The target is a protein with a carboxymuconolactone decarboxylase-like domain, from the Rhizobium/Agrobacterium group of bacteria. The site is mostly helical, with a few loop residues, and mixes hydrophobic side chains with charged ones.

Target sequence: MRPRFDIVDCRDSLLTLRRVDGFAIESGVDERLIALMGIRIAHIDGCESSIDFHVHKARMLGKAEPWLSMTSHRRRASIYNPVERAVLEFTELLMQTANSISDEAYDAIRDFFMPKDIARLMVAVSAARMWDQLALLAQSDPRSRNTDMAAARPQS

The starting design is a 75-residue, three-helix minibinder: MRKYDFEDVIDVLEERLPDALERLERRGYSEEQRAAFRLGALVGTRHYSIAVFDDEDEVLEAVPRIFAYALSKAS

In silico complex, binder last:
Amino acid sequence: MRPRFDIVDCRDSLLTLRRVDGFAIESGVDERLIALMGIRIAHIDGCESSIDFHVHKARMLGKAEPWLSMTSHRRRASIYNPVERAVLEFTELLMQTANSISDEAYDAIRDFFMPKDIARLMVAVSAARMWDQLALLAQSDPRSRNTDMAAARPQS
Amino acid sequence: MRKYDFEDVIDVLEERLPDALERLERRGYSEEQRAAFRLGALVGTRHYSIAVFDDEDEVLEAVPRIFAYALSKAS
Repeated sequence: MRPRFDIVDCRDSLLTLRRVDGFAIESGVDERLIALMGIRIAHIDGCESSIDFHVHKARMLGKAEPWLSMTSHRRRASIYNPVERAVLEFTELLMQTANSISDEAYDAIRDFFMPKDIARLMVAVSAARMWDQLALLAQSDPRSRNTDMAAARPQS
Repeated sequence: MRKYDFEDVIDVLEERLPDALERLERRGYSEEQRAAFRLGALVGTRHYSIAVFDDEDEVLEAVPRIFAYALSKAS
């Protein structure tokens, strides 16, 4: 079984992705928050290599258990501070729907960030998603393809 | 001032990847294992996406680290 593509096939895409990564890091948004969002996104996407990457990054930034593994737990309020909870909820909202963001949801993140920094958080979410998509798309495993969209009508 | 960065890591990785895959094939790694190695090398590049190095040796060391990561996924 061959991968669909590798590094020689996507050099310019990788160089573009590094620019988006660089923008998110250089923006001044707390890198620990970017790592936290990345952990949550990687779990939503089911991308194990991205979980490894973001957890490693968070450890290098001084984080340890339980902070690293509680992003999806209902008891996460006892682990994450208000800003961290706000970015996790913002991340989940962006991952679930694109129809609209309610005024209430937007105001929640506005408690902690000015509009330009909210846009930077969106770029960080997008960057994490693009790396996850690259990894998932590069796999040649037929089960990694979602070709049965009609048969996979969501129940949950 | 930048000396070496992600593009340099990609350059060395592209140069060395074919020989690495040939060595895995000769050592009996299956097509599936070699595919996992390719994927591991690809995703492993992210660890260097924003890296900047003053020393070329750091670039040359990054590629074996990416290969070690990739091998762990092929095993």

Every structure and outcome here is a computer prediction, and none has been confirmed by experiment. Each candidate is made from the best design so far and compared with it, and changes always refer to binder residues.

Would A35→G with S49→K be a predicted step backward for this binder? In helix 2, A35 rests against target R2, while S49 touches target R18 and hydrogen-bonds to D21.

No, it is more like standing still, and neither change is kept. G35 only grazes the target's N-terminus. K49 hydrogen-bonds to the backbone of target R18, touches W131 and forms a salt bridge with D21. Binder R46 loses its own bridge to that aspartate, so one charge pair may simply replace another.

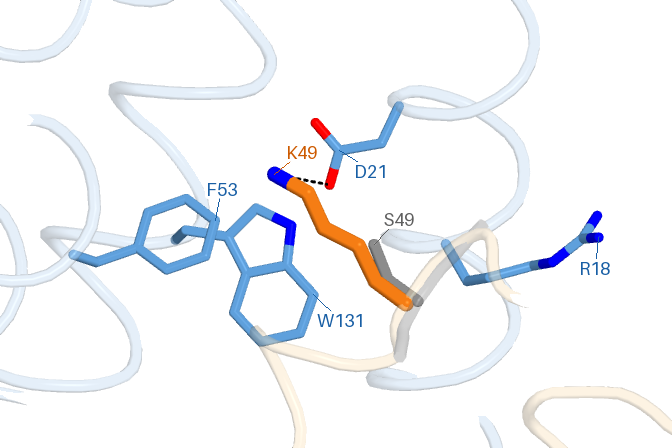
S49→K is shown near target R18, D21 and W131, with the old side chain gray, the new one orange and the target's residues blue. Throughout, dashed lines are the polar contacts of just the one model drawn; the discussion ignores those that don't recur across predictions.

Is the H47→Y candidate predicted to retain less affinity than the best design so far? H47, in helix 2, lies against target F53.

No, it holds more in the prediction, and Y47 is carried forward. The tyrosine keeps target F53 and also reaches H56 and P154, so its larger ring probably covers this patch better. Nearby, binder R46 trades its salt bridge with target D21 for one with D132 and gains a hydrogen bond to target S50.

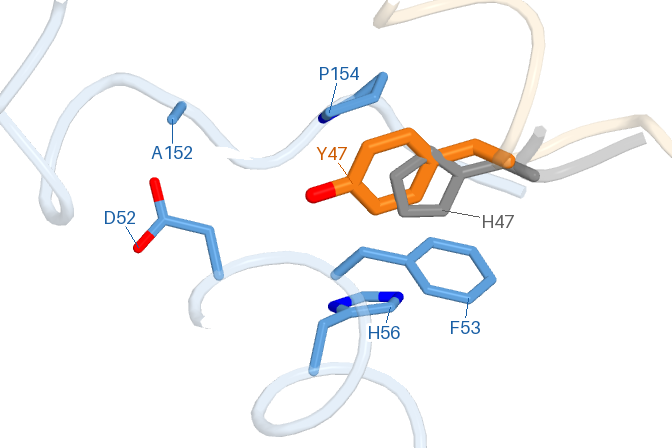
H47→Y is shown with target F53, H56 and P154.

Binder K73, in helix 3, forms a salt bridge with target D52. Does K73→Q gain or lose predicted affinity, and why?

Neither; computed affinity is conserved, and K73 stays. The glutamine makes no lasting contact with the target, which suggests that the bridge contributes little, as is common for charge pairs exposed to water.

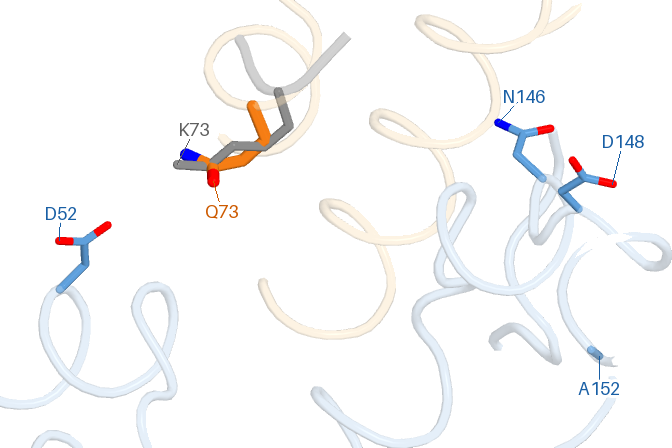
K73→Q is shown with target D52, N146 and D148.

Is L13→E with R46→K likely to gain or lose affinity? L13, in helix 1, touches target I7. R46, in helix 2, lies against target F53 and W131, hydrogen-bonds to S50 and H54, and pairs with D132.

It is predicted to lose a great deal, and both changes are dropped. The binder can no longer be placed reliably on the target. Glutamate may be unwelcome beside an isoleucine, and lysine lacks arginine's flat, multiply hydrogen-bonding head, but either change could be responsible.

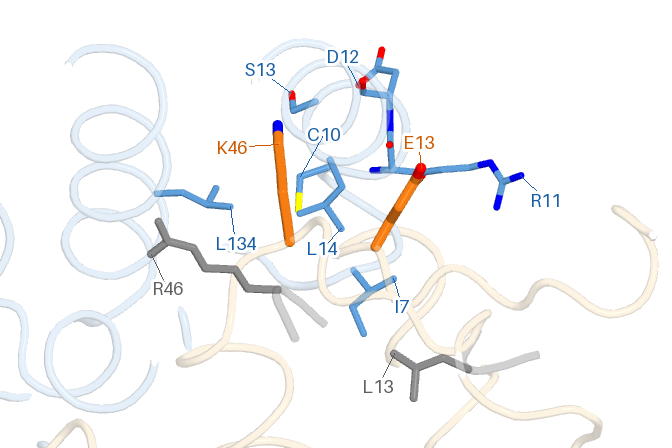
R46→K and L13→E are laid onto the earlier design's pose, with target I7, C10, L14 and L134.

Would L17→W with L39→H set predicted binding back? L17, in helix 1, only brushes target I7, and L39, in helix 2, sits against target A138 and Q139.

No, this is a step forward, and both changes are kept. W17 reaches target D6 and V8, while H39 preserves the leucine's contacts and adds a hydrogen bond to the backbone of target A135. The broader ring, the new hydrogen bond or both may account for the gain.

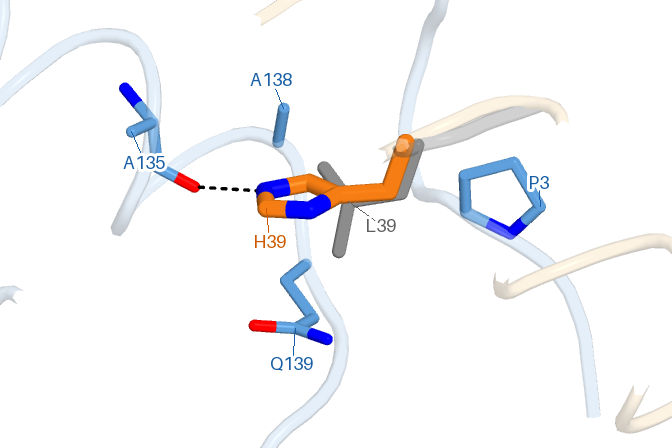
L39→H is shown with target A135, A138 and Q139.

Does a candidate with F6→E, H39→G, S49→I and I50→H retain less modelled affinity? F6, in helix 1, touches target L14 and R18, and H39 meets target A135, A138 and Q139. Binder S49 contacts target R18 and D21, and I50, in the following loop, touches target D21 and I25.

Yes, it is predicted to retain far less and is set aside. E6 forms a salt bridge with target R18, I49 contacts target R18 and W131, and H50 hydrogen-bonds to target D21. G39, however, is left with almost no contact. The new polar links probably fail to repay the loss of the rings at positions 6 and 39, though no single change can be blamed.

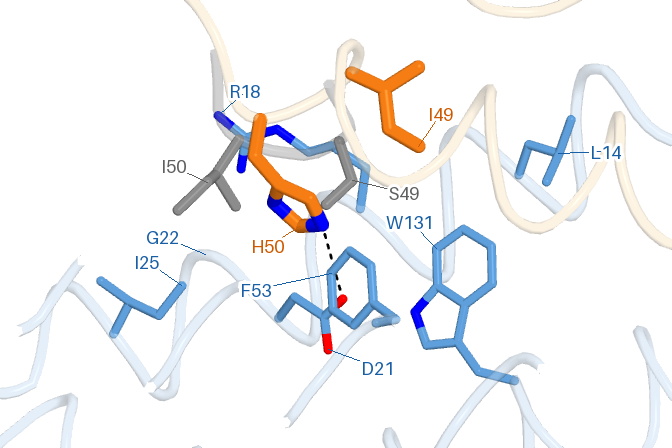
I50→H and S49→I are shown with target R18, D21, I25 and W131.

Does I50→Q alone gain or lose computed affinity, given that the isoleucine rests on target D21 and I25?

Neither; predicted affinity is conserved, so the best design so far stands. Q50 keeps both contacts and hydrogen-bonds to the backbone of target R18, while binder S49 loses its hydrogen bond to target D21. The two effects may cancel.

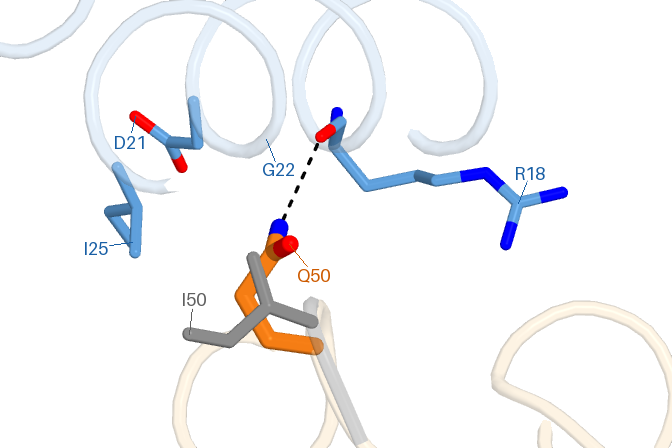
I50→Q is shown with target R18, D21, G22 and I25.

Is affinity likely to rise or fall with I10→L, T45→S, I50→Q and E61→A together? I10, in helix 1, grazes target R11 and L14, and T45, in helix 2, touches target I7. I50 meets target D21 and I25, while E61, in helix 3, has no stable partner on the target.

It is predicted to rise, and all four changes are carried forward. L10 settles among target I7, L14 and L15, and Q50 again bonds to the backbone of target R18. S45 makes only faint contact, and A61 nothing lasting. Since Q50 alone is neutral, better hydrophobic packing by L10 is a plausible explanation, although it is not tested separately.

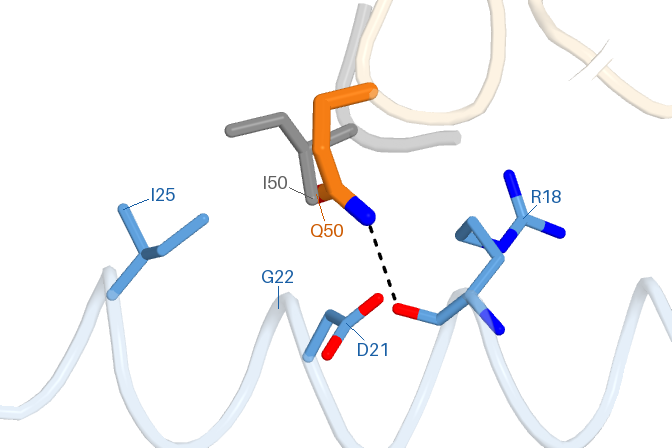
I50→Q, one of this candidate's changes, is shown with target R18, D21 and I25.

Would L42→D be a step backward in the prediction? L42, in helix 2, nestles among target I7, C10, L14 and L134.

Yes, predicted binding worsens sharply, and L42 stays. No dependable bound arrangement emerges. The likely reason is the cost of taking a charged carboxylate out of water and burying it in a hydrophobic pocket.

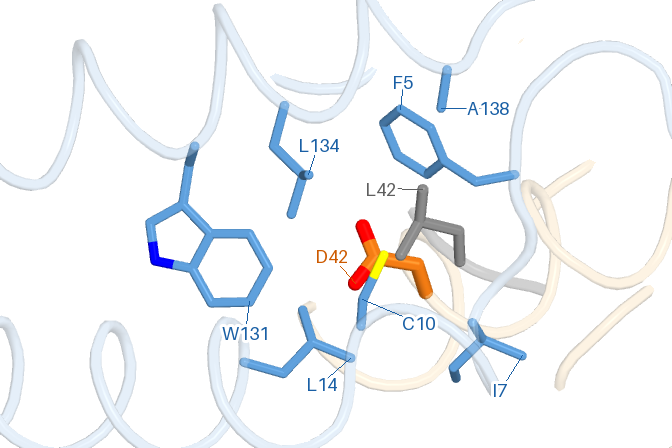
L42→D is laid onto the earlier design's pose, among target I7, C10, L14 and L134.

Is D11→H expected to retain less affinity than the best design so far? D11, in helix 1, forms a salt bridge with target R11.

No, it is expected to retain about the same, and the change is not adopted. H11 scarcely reaches the arginine. Binder E7 and E14 also pair with target R11, which may make this bridge dispensable.

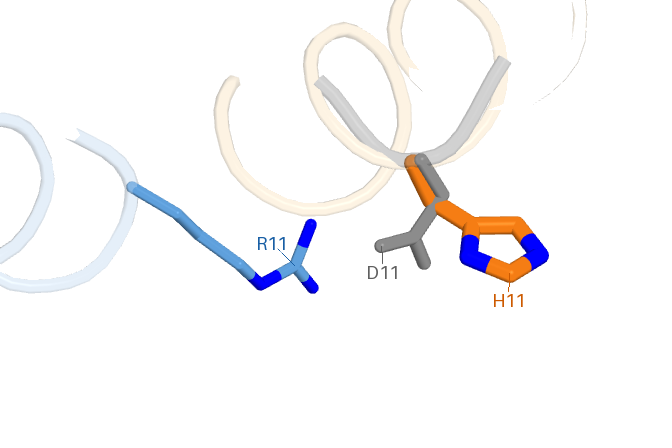
D11→H is shown with target R11.

Does V43→K with Q50→Y gain or lose predicted affinity, and why? V43, in helix 2, touches target S49 and A135, while Q50 touches target I25 and bonds to the R18 backbone.

Predicted affinity falls steeply, and the pair is discarded. The binder shifts on the target. Y50 contacts target R18, D21, I25 and F53, but K43 only skims target S49 and Q139, and binder D5 loses its salt bridge with target R18. A long, charged lysine may fit the valine's place poorly, though the bulky tyrosine could also drive the shift.

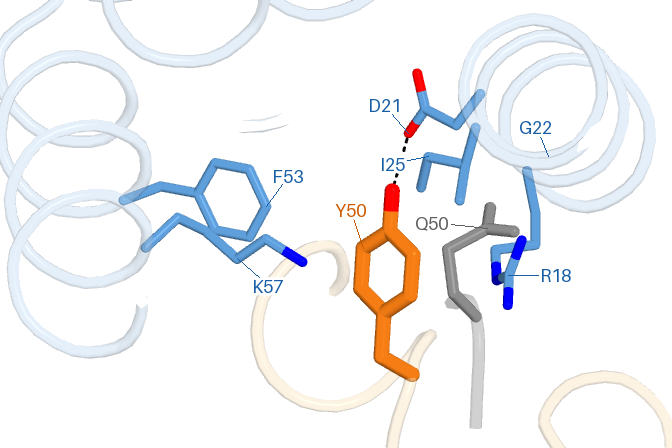
Q50→Y is shown with target R18, D21, I25 and F53.

Is L42→Q with R46→F likely to gain or lose affinity? L42 fills the pocket at target I7, C10, L14 and L134. R46 lies on target F53 and W131 and hydrogen-bonds to S50 and H54.

A large loss is predicted, and neither change is kept. Q42 makes only glancing contact with the pocket, while F46 keeps both aromatic neighbours but loses the hydrogen bonds. Looser packing and missing polar bonds may both contribute.

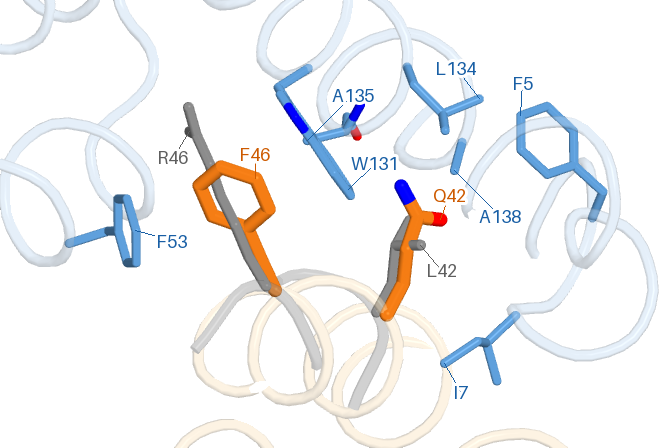
L42→Q and R46→F are shown with target I7, F53, W131 and L134.

Would E7→I with E32→Y be a backward step for modelled binding? E7, in helix 1, pairs with target R11 and touches L15. E32, in helix 2, makes no consistent target contact.

Yes, modelled binding becomes far worse, and both glutamates stay. The binder's position is too uncertain for new contacts to be read. Losing the E7 salt bridge is the more obvious suspect, but an effect of the tyrosine cannot be excluded.

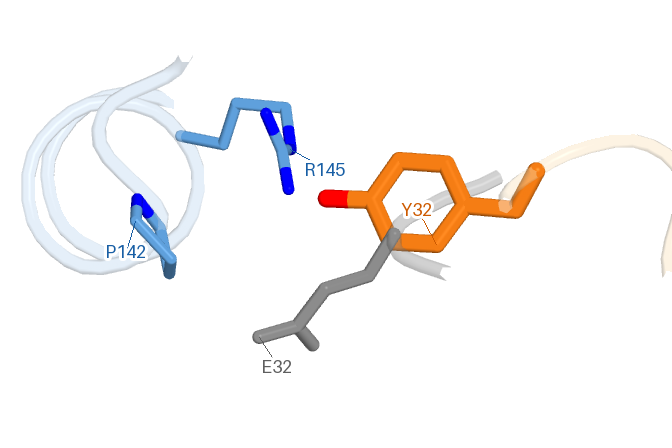
E32→Y is laid onto the earlier design's pose, with target P142 and R145.

Does W17→V with S49→M retain less computed affinity? W17 covers target D6, I7 and V8 and hydrogen-bonds to D6, while binder S49 touches target R18 and W131.

Yes, it retains less in the prediction and is not taken up. M49 keeps the serine's neighbours, whereas V17 falls out of contact and binder L10 loses touch with target I7. This points to removal of the large tryptophan ring as the likelier cause.

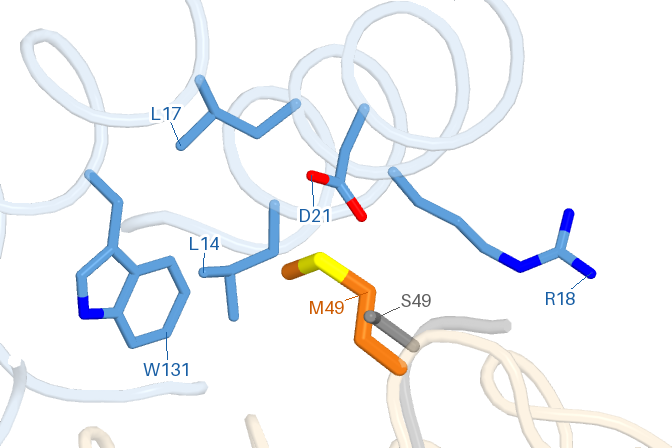
S49→M is shown with target R18, D21 and W131.

Do L13→M, H39→W, A41→Y and Q50→D together raise or lower predicted affinity? L13 touches target I7, which A41 in helix 2 only brushes. H39 contacts target A135, A138 and Q139, and Q50 contacts target R18 and I25.

They lower predicted affinity greatly, and none is kept. M13 and Y41 both touch target I7, and W39 keeps the histidine's contacts while adding target S49. D50 leaves the glutamine's partners for a salt bridge with target K57, close to the like-charged target E31. That repulsion, or crowding by two larger rings, may be the cause, and binder D5, W17 and A35 each lose a contact too.

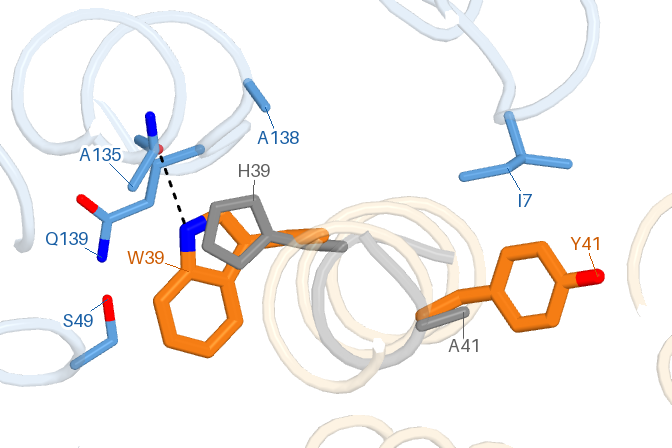
H39→W and A41→Y are shown with target I7, S49, A135, A138 and Q139.

Is a candidate with D5→N, E14→D, L42→K and S45→Q likely to gain or lose affinity? D5, in the loop before helix 1, pairs with target R18, and E14, within that helix, pairs with target R11 and touches V8. L42 occupies the hydrophobic pocket, and S45 grazes target I7 and L14.

It is expected to lose heavily and is rejected. The prediction settles on no trustworthy placement. A charge at position 42 is the leading suspect, given the aspartate result, although the other changes may add to the damage.

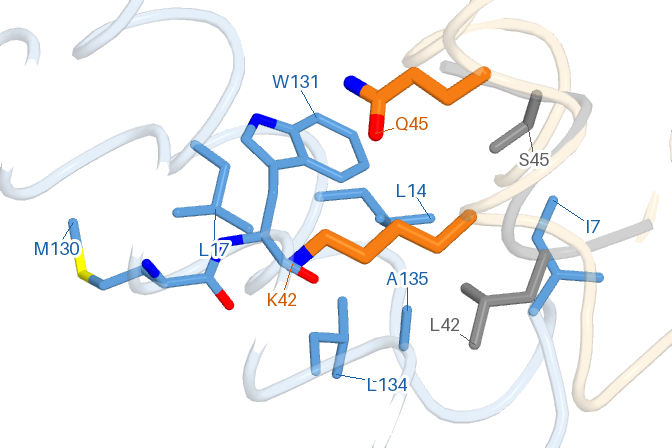
L42→K and S45→Q are laid onto the earlier design's pose, with target I7, L14, W131 and L134.

Would R38→L with Y47→D be a predicted step backward? R38, in helix 2, touches target P3 and forms a salt bridge with D6. Y47 lies against target F53 and H56 and hydrogen-bonds to the F53 backbone.

Yes, predicted binding worsens severely, so R38 and Y47 remain. The complex has no reliable geometry. Leucine cannot make the salt bridge, and aspartate cannot supply an aromatic face, so either loss could matter.

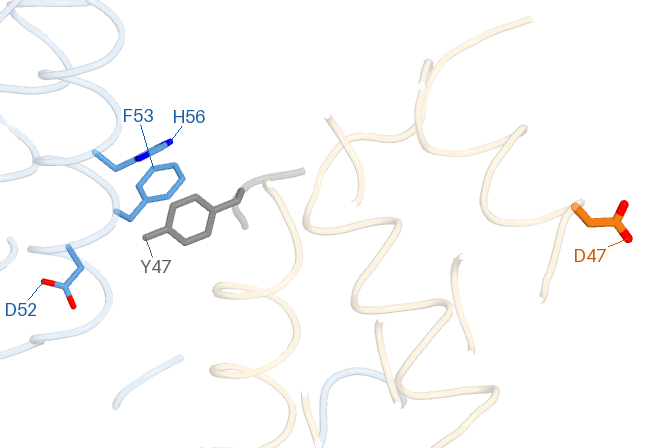
Y47→D is laid onto the earlier design's pose, with target D52, F53 and H56.

Is L42→V with Y47→L computed to retain less affinity? L42 contacts target I7, C10, L14 and L134, and Y47 contacts target F53 and H56.

Yes, computed affinity is lower, and the changes are not kept. V42 touches target D6, I7 and C10 but no longer L14 or L134, and L47 hardly meets target F53. Both replacements are hydrophobic, so reach and shape seem to matter at one or both positions.

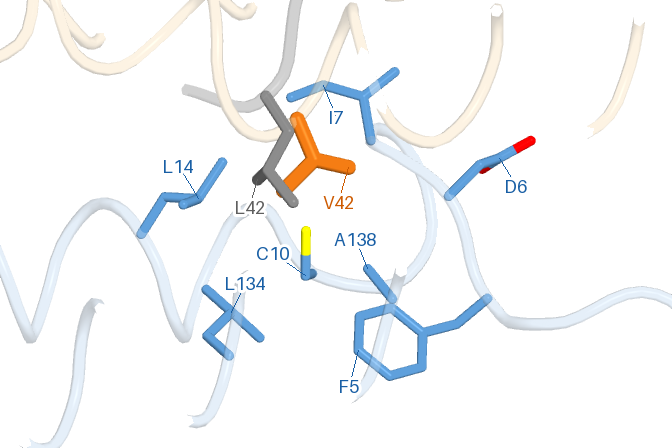
L42→V is shown with target D6, I7, C10, L14 and L134.

The best design overall carries I10→L, L17→W, L39→H, T45→S, H47→Y, I50→Q and E61→A, and is predicted to bind far better than the starting design.

Its sequence is: MRKYDFEDVLDVLEERWPDALERLERRGYSEEQRAAFRHGALVGSRYYSQAVFDDEDEVLAAVPRIFAYALSKAS

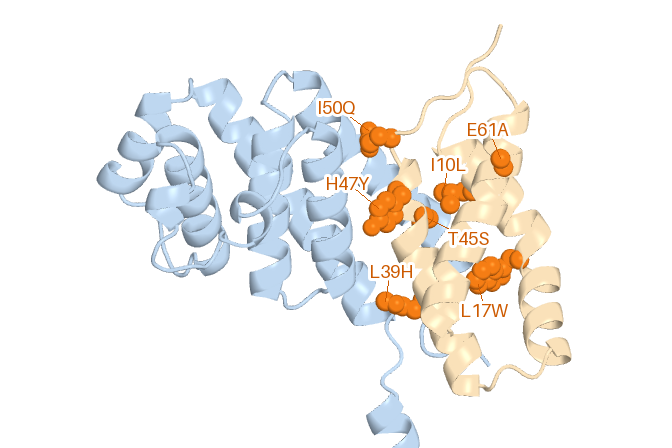
The whole final complex is shown with the target pale blue, the binder pale orange and the side chains that differ from the start as orange spheres.

The predictions favor a binder with a hydrophobic centre. Leucine at position 42 fills the pocket formed by target I7, C10, L14 and L134, with binder F6, L10 and L13 covering the adjoining surface. Around it, they favor tyrosine at 47 against target F53 and H56, the only gain traced to a single change. Tryptophan at 17, over target D6 to V8, and histidine at 39, bonded to the target A135 backbone, are favored as a pair.

On evidence from combined changes, the predictions also favor keeping a compact valine at 43, arginine at 46 against target F53 and W131, and the charge pairs of binder R38 with target D6 and binder E7 with target R11. Position 50 accepts isoleucine or glutamine, and the salt bridges of binder D11 and K73 each appear dispensable. The clearest thing to avoid is a charge at position 42. Polar or shorter side chains there, loss of the rings at 6, 17, 39 or 47, and replacement of the interface arginines all occur in candidates with weaker predicted binding.